An arginine on a loop stands out at this site on a MoaD/ThiS family protein from Halobacteriales, its long, charged side chain bordering a helical patch of small residues.

Target sequence: MNVTVKLTGPMVARTGTRDARVAVPEEATVEDVVNRLGEQYGQQVSAGIVDGFGLRSDTRVLRESGRDAEPLSAHSSVEAGDTVRVQVNA

Starting minibinder, 73 residues: SNVFRDYSDAEVRRIVSEFSEESFEALARVGEAYEQGSGERERRKWLGVPPAYPRLVERIARAAFRRWRARNA

The predicted pose of the binder on its target:
């Protein structure tokens, strides 16, 4: 299934895009999406978002659905067609 | 297919505005280095690995330096 990841400032500089499409298995978590993003764009991308304990403390991940934005954790589930925004305070 | 790599100057300025103040200052130093001919060395210290779009990184860094210089005029 595909998840759209919206990237900002520092992550755009590292990836070259504001929107990345990421293929993950069914029942994937945010951490799975971030790891796949790192496989696609380089380990510096995933290491800037997650560490061995979850999301880095300077990072927010939000599920966007129309007019709403829901904060997620690294273990939160994602669904096909989800839009996830990654905000890195770097 | 390369449309997303050809951001306008306005979009580059928006990308710069999305950095934290501390990271903006670091990025501006990389931009200053690019204008002085040492940008690749300073970018490597800042980023480590080569980016997929190094010219975009240079554009972003230079834009950050110009904004920093204008703020500190």

All structures and outcomes here are computed, so experiments might show something different. Each mutant is built on and compared with the working design, the best binder so far.

## Ile15 and Leu56

Changing isoleucine 15 to glutamine and leucine 56 to threonine reduces predicted target engagement. In the starting binder, Ile15 on helix 1 rests against target Gly9 and Val12, while Leu56 on helix 4 covers target Gly16. The mutant has no reliable pose. Polar side chains probably suit these surfaces poorly, though either change could be responsible.

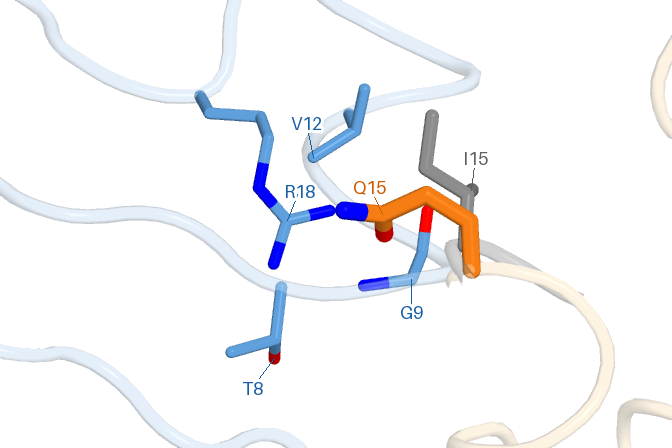
Isoleucine 15 (gray) to glutamine (orange) is overlaid on the earlier pose beside target Gly9 and Val12 (blue). Only one of the repeated predictions is pictured each time, with dashes for its possible hydrogen bonds; the description keeps to bonds found in a majority of the models.

## Glu18 and Ser20

If the binder changes glutamate 18 to methionine and serine 20 to phenylalanine, the complex is predicted to be less stable. Binder Glu18 forms a salt bridge with target Arg18 and hydrogen-bonds to the target's Gly9 backbone, while binder Ser20 bonds to the target's Ala90 backbone. Neither new side chain offers such polar bonds, which may explain why the mutant cannot be placed confidently.

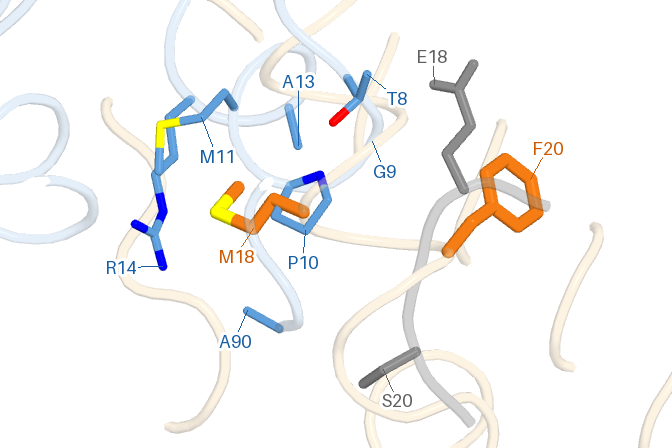
Glutamate 18 to methionine and serine 20 to phenylalanine are overlaid on the earlier pose near target Gly9 and Ala90.

## Phe19

The phenylalanine 19 to methionine mutant is a weaker predicted binder than the working design. The ring sits on a binder loop against target Gly9 and Pro10, and with methionine the pose is uncertain. Hydrophobicity alone seems insufficient: glycine and proline may offer a better seat to a flat ring than to a flexible chain.

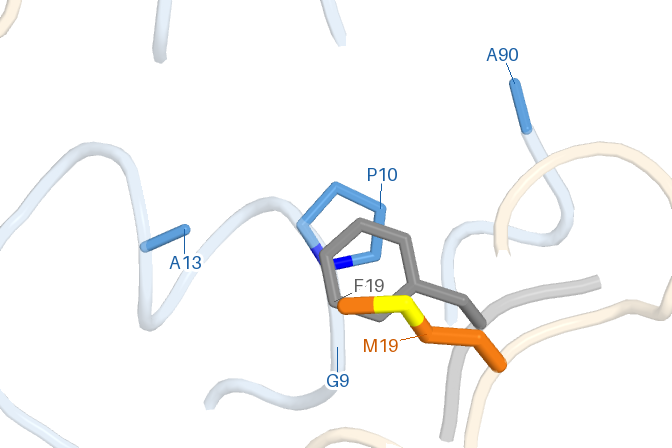
Phenylalanine 19 to methionine appears beside target Gly9 and Pro10.

## Arg14 and Phe19

Assessed with arginine 14 to lysine and phenylalanine 19 to tyrosine, the binder is predicted to underperform the working design. Binder Arg14 lies near the like charge of target Arg18, and lysine stays positive. Tyrosine adds a hydroxyl to the ring covering target Gly9 and Pro10. No dependable pose emerges, and the two effects cannot be separated.

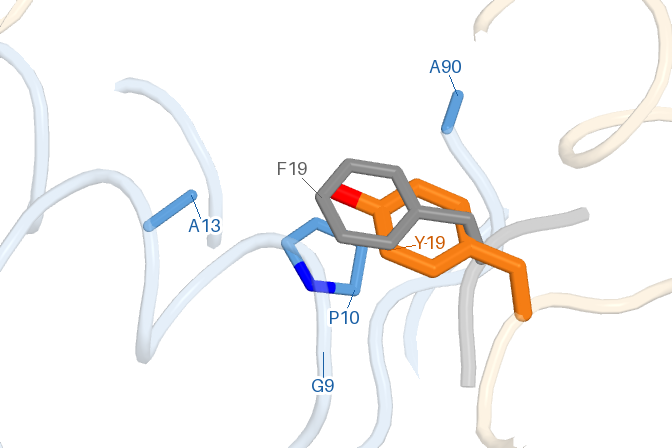
Phenylalanine 19 to tyrosine appears with target Gly9, Pro10 and Ala13.

## Ile15 and Phe19

Evaluated with isoleucine 15 to asparagine and phenylalanine 19 to isoleucine, the mutant is expected to bind more weakly. Both original side chains meet target Gly9. One turns polar and the other loses its ring, plausibly undoing that shared packing, although the new pose is unresolved.

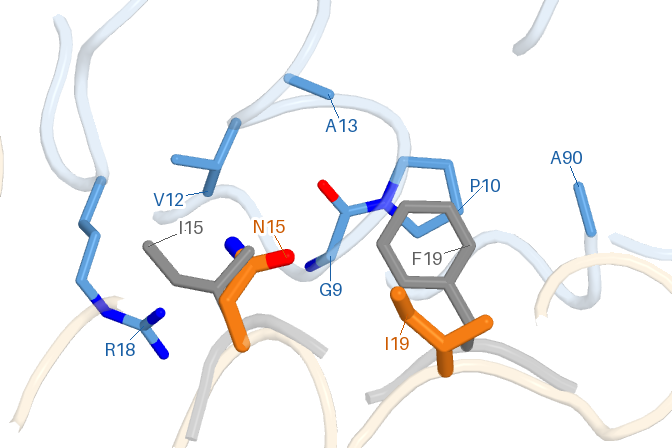
Isoleucine 15 to asparagine and phenylalanine 19 to isoleucine are overlaid on the earlier pose around target Gly9, Pro10 and Val12.

## Val49 and Tyr53

Changing valine 49 to glycine and tyrosine 53 to aspartate improves predicted target engagement. Binder loop position 49 only grazes target Gln44, before and after. Binder Tyr53 lies against target Thr15 and Gly16, whereas aspartate just brushes the glycine. Binder Ala52 now meets target Thr15, and binder Ser20 loses its packing with target Asn89. The altered loop may settle more comfortably, but neither change is tested alone. Both enter the working design.

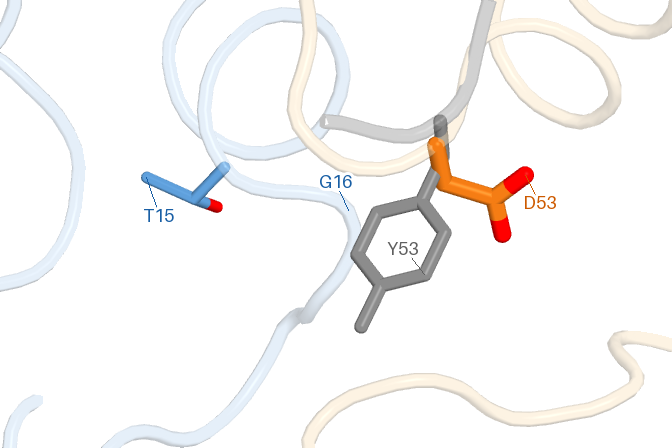
Tyrosine 53 to aspartate appears beside target Thr15 and Gly16.

## Ile15

Assuming the binder changes isoleucine 15 to tryptophan, the modelled complex is far less stable. Isoleucine here fits against target Gly9, Val12 and Arg18. The mutant finds no convincing pose, suggesting that the indole is too bulky for this space.

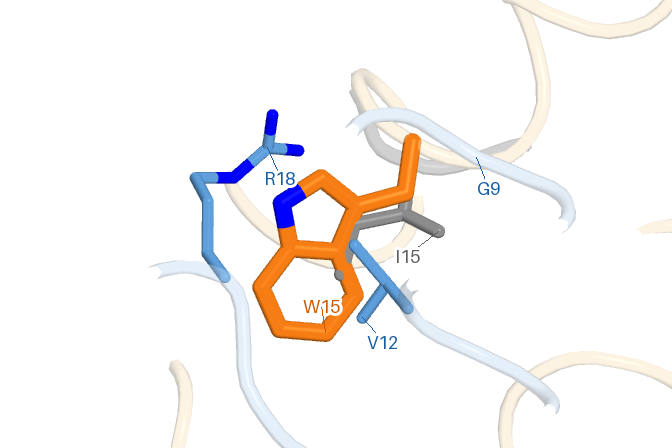
Isoleucine 15 to tryptophan is overlaid on the earlier pose beside target Gly9, Val12 and Arg18.

## Trp46

The tryptophan 46 to phenylalanine mutant is a stronger predicted binder. Tryptophan on helix 3 contacts target Ala13, while phenylalanine only skims target Arg14. However, the backbones of binder Leu47 and Ala52 gain hydrogen bonds to that arginine, and binder Arg5 gains one to target Thr17. The smaller ring may let its neighbours approach more closely. The change is kept.

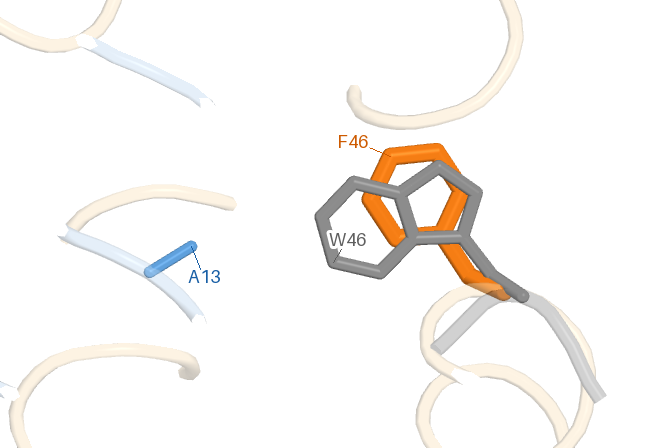
Tryptophan 46 to phenylalanine appears beside target Ala13.

## Asn2 and Val57

With asparagine 2 to proline and valine 57 to phenylalanine, the binder is predicted to far outperform the working design. Position 2 has no lasting target contact in either form, and both residues at 57 meet target Ala13. Binder Glu18 shifts its packing from target Thr8 to Gly9, binder Tyr7 stops packing against target Arg18, and binder Leu47 loses its backbone bond. The ring may cover the alanine more fully, but the contacts do not explain so large a gain or assign it to one change. Both are carried forward.

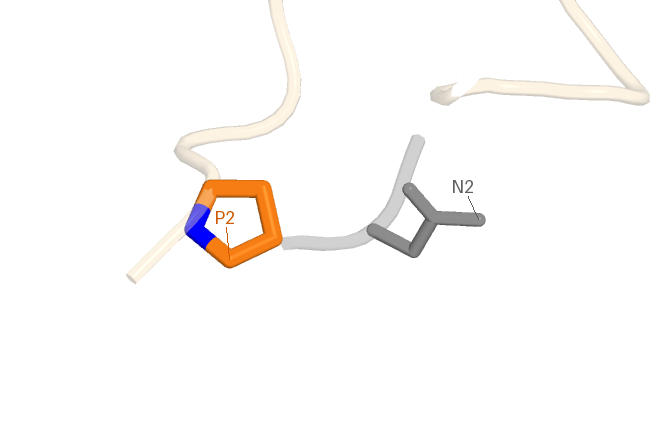
Asparagine 2 to proline is shown with the old binder laid onto the new pose and no target residue close enough to draw.

## Arg5 and Glu18

Evaluated with arginine 5 to asparagine and glutamate 18 to methionine, the mutant is expected to bind far more weakly. Binder Arg5 touches and hydrogen-bonds to target Thr17, and binder Glu18 pairs with target Arg18. No trustworthy pose remains. Shorter reach at 5 and lost charge at 18 could both contribute.

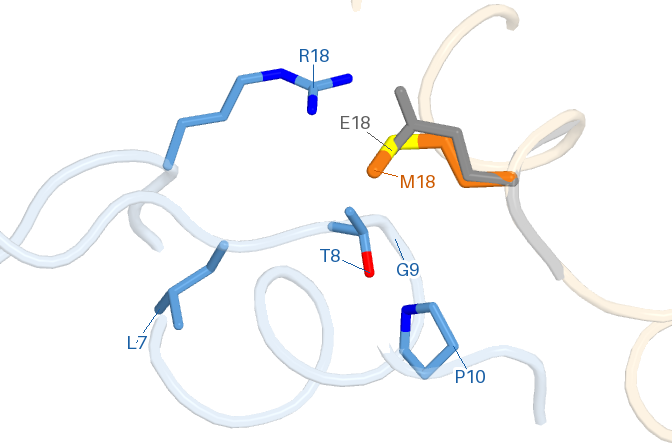
Glutamate 18 to methionine is overlaid on the earlier pose near target Gly9 and Arg18.

## Ile15 and Pro51

Changing isoleucine 15 to glutamate and proline 51 to phenylalanine sharply reduces predicted engagement. Binder Ile15 covers target Gly9 and Val12, while binder Pro51 lightly touches target Ala13, Arg14 and Gln44. The mutant's placement is uncertain. Burying a charge may be costly, as may removing a loop-stiffening proline.

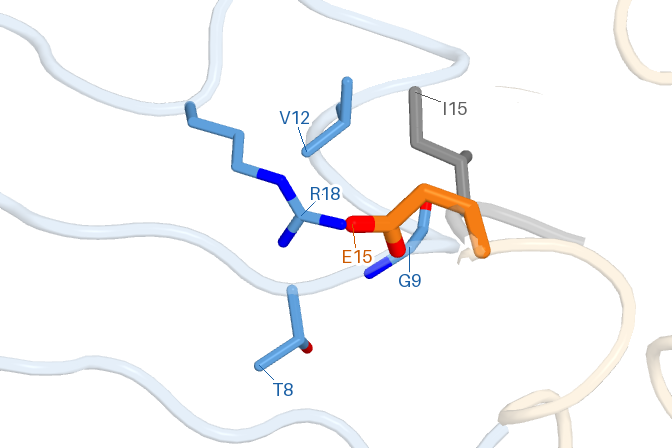
Isoleucine 15 to glutamate is overlaid on the earlier pose beside target Gly9, Val12 and Arg18.

## Glu18

If the binder changes glutamate 18 to glutamine, the complex is predicted to be far less stable. Glutamine keeps the hydrogen bond to the target's Gly9 backbone and packs against target Thr8, but the salt bridge to target Arg18 disappears. Binder Tyr7 and Ile15 now touch that arginine, and the positive binder Arg14 lies close to it. Since the amide is nearly the size of the acid, charge is the likely cause.

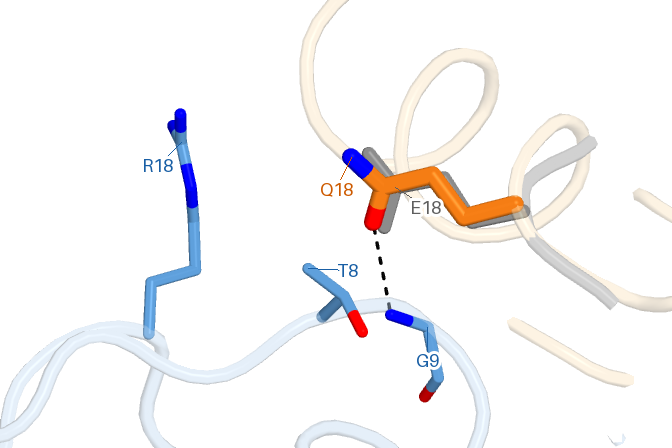
Glutamate 18 to glutamine appears with target Thr8, Gly9 and Arg18.

## Tyr7

The tyrosine 7 to phenylalanine mutant is about equal to the working design in predicted binding. Removing the hydroxyl costs a hydrogen bond to the target's Arg18 backbone, but the ring now lies against target Gly16 and Arg18. The exchange appears roughly even, and tyrosine stays.

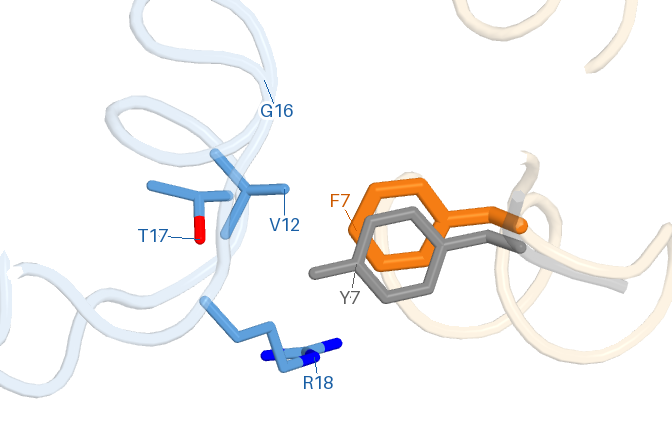
Tyrosine 7 to phenylalanine appears beside target Gly16 and Arg18.

## Ser23

Assessed with serine 23 to glutamate, the binder is predicted to underperform. Serine on helix 2 just reaches Ala90, the target's last residue, whereas glutamate holds no steady contact. Binder Ser20 also loses its backbone bond and packing with that alanine. A longer, negative side chain may be unwelcome near the target's terminus.

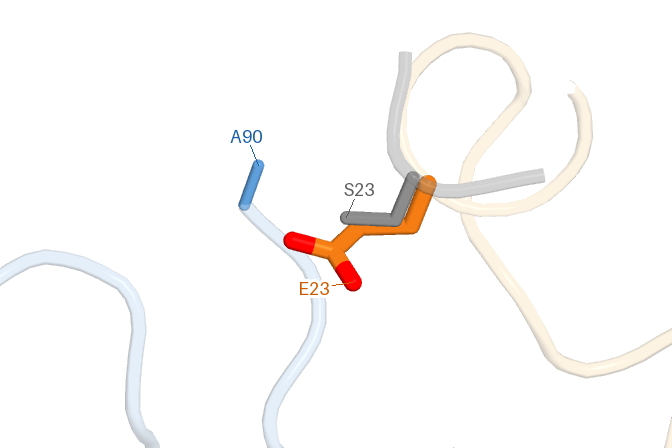
Serine 23 to glutamate appears beside target Ala90.

## Glu18 and Ile60

With glutamate 18 to aspartate and isoleucine 60 to phenylalanine, the mutant is expected to bind far more weakly. Its pose is unresolved. Aspartate keeps the charge but may be too short to link target Gly9 and Arg18 as glutamate does. Phenylalanine may also crowd target Ala13, where binder Ile60 normally sits.

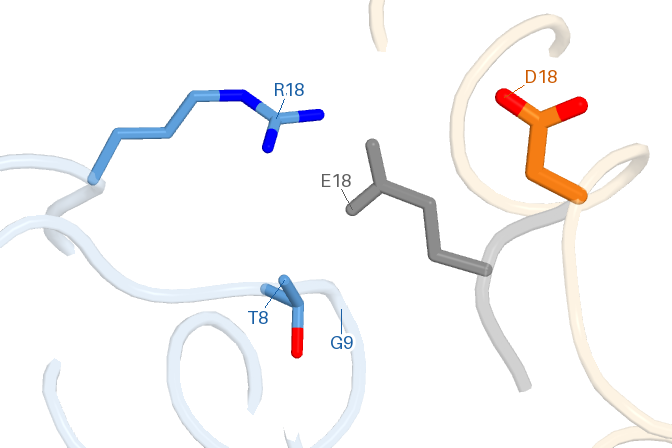
Glutamate 18 to aspartate is overlaid on the earlier pose near target Gly9 and Arg18.

## Phe19 and Arg43

Changing phenylalanine 19 to tyrosine and arginine 43 to methionine greatly reduces predicted engagement. Tyrosine still covers target Gly9 and Pro10, and position 43 has no persistent target contact either way. Binder Ser20 loses packing with target Ala90 and binder Arg14 nears target Arg18, though binder Tyr7 gains a bond to the target's Gly16 backbone. Both Tyr19 mutants fare worse, which casts suspicion on the hydroxyl without isolating it.

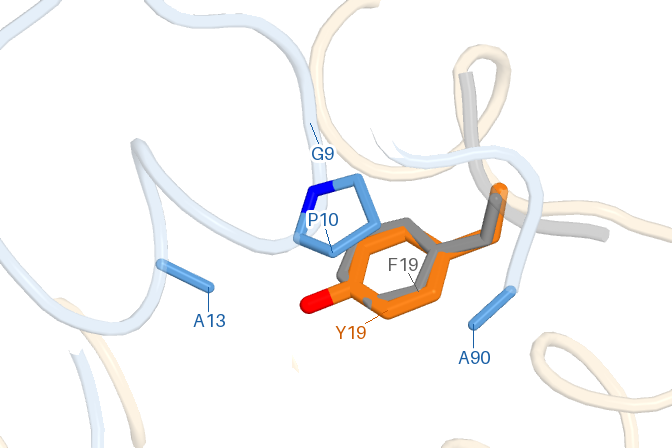
Phenylalanine 19 to tyrosine appears with target Gly9, Pro10 and Ala90.

## Phe19 again

Assuming the binder changes phenylalanine 19 to isoleucine, the modelled complex is far less stable. Without the ring against target Gly9 and Pro10, no reliable pose forms. As with methionine, an aliphatic side chain seems a poor substitute for the aromatic face.

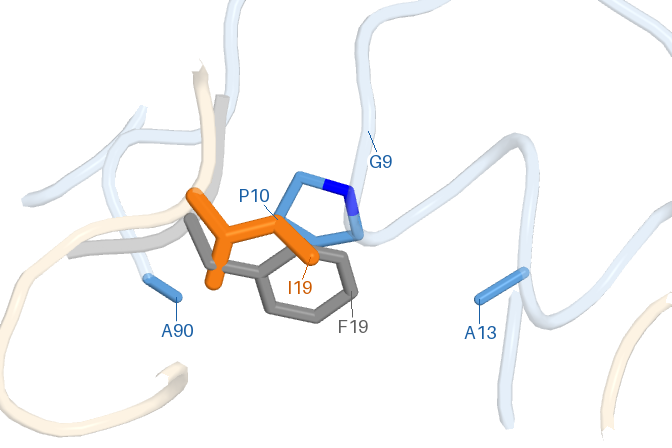
Phenylalanine 19 to isoleucine is overlaid on the earlier pose beside target Gly9 and Pro10.

## What the target wants

The best design combines asparagine 2 to proline, tryptophan 46 to phenylalanine, valine 49 to glycine, tyrosine 53 to aspartate and valine 57 to phenylalanine. Its predicted binding is far better than the start's, and its interface is modelled with confidence.

Final sequence: SPVFRDYSDAEVRRIVSEFSEESFEALARVGEAYEQGSGERERRKFLGGPPADPRLFERIARAAFRRWRARNA

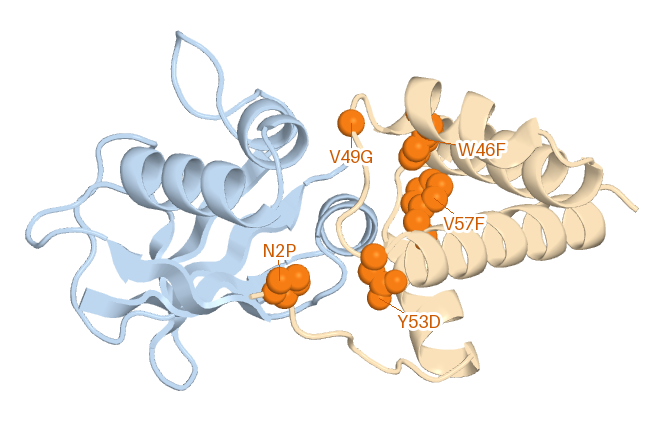
The final complex shows the target in pale blue and the binder in pale orange, with side chains that differ from the start as orange spheres.

The predictions favor a binder built around three residues: a medium-sized hydrophobic Ile15 against target Gly9 and Val12, a negative Glu18 reaching target Arg18 and the Gly9 backbone, and an aromatic Phe19 over target Gly9 and Pro10. They prefer phenylalanine to tryptophan at binder position 46 and accept tyrosine or phenylalanine at 7. With less direct evidence, they favor hydrophobic cover of target Ala13 by binder Phe57 and Ile60, and backbone bonds from binder Ser20 and Ala52 to target Ala90 and Arg14, respectively.

In the binder, the predictions argue against tryptophan at 15, a neutral residue at 18, an aliphatic one at 19 and glutamate at 23. Polar residues at 15, aspartate at 18 and tyrosine at 19 also look unfavorable, though each appears only alongside another change.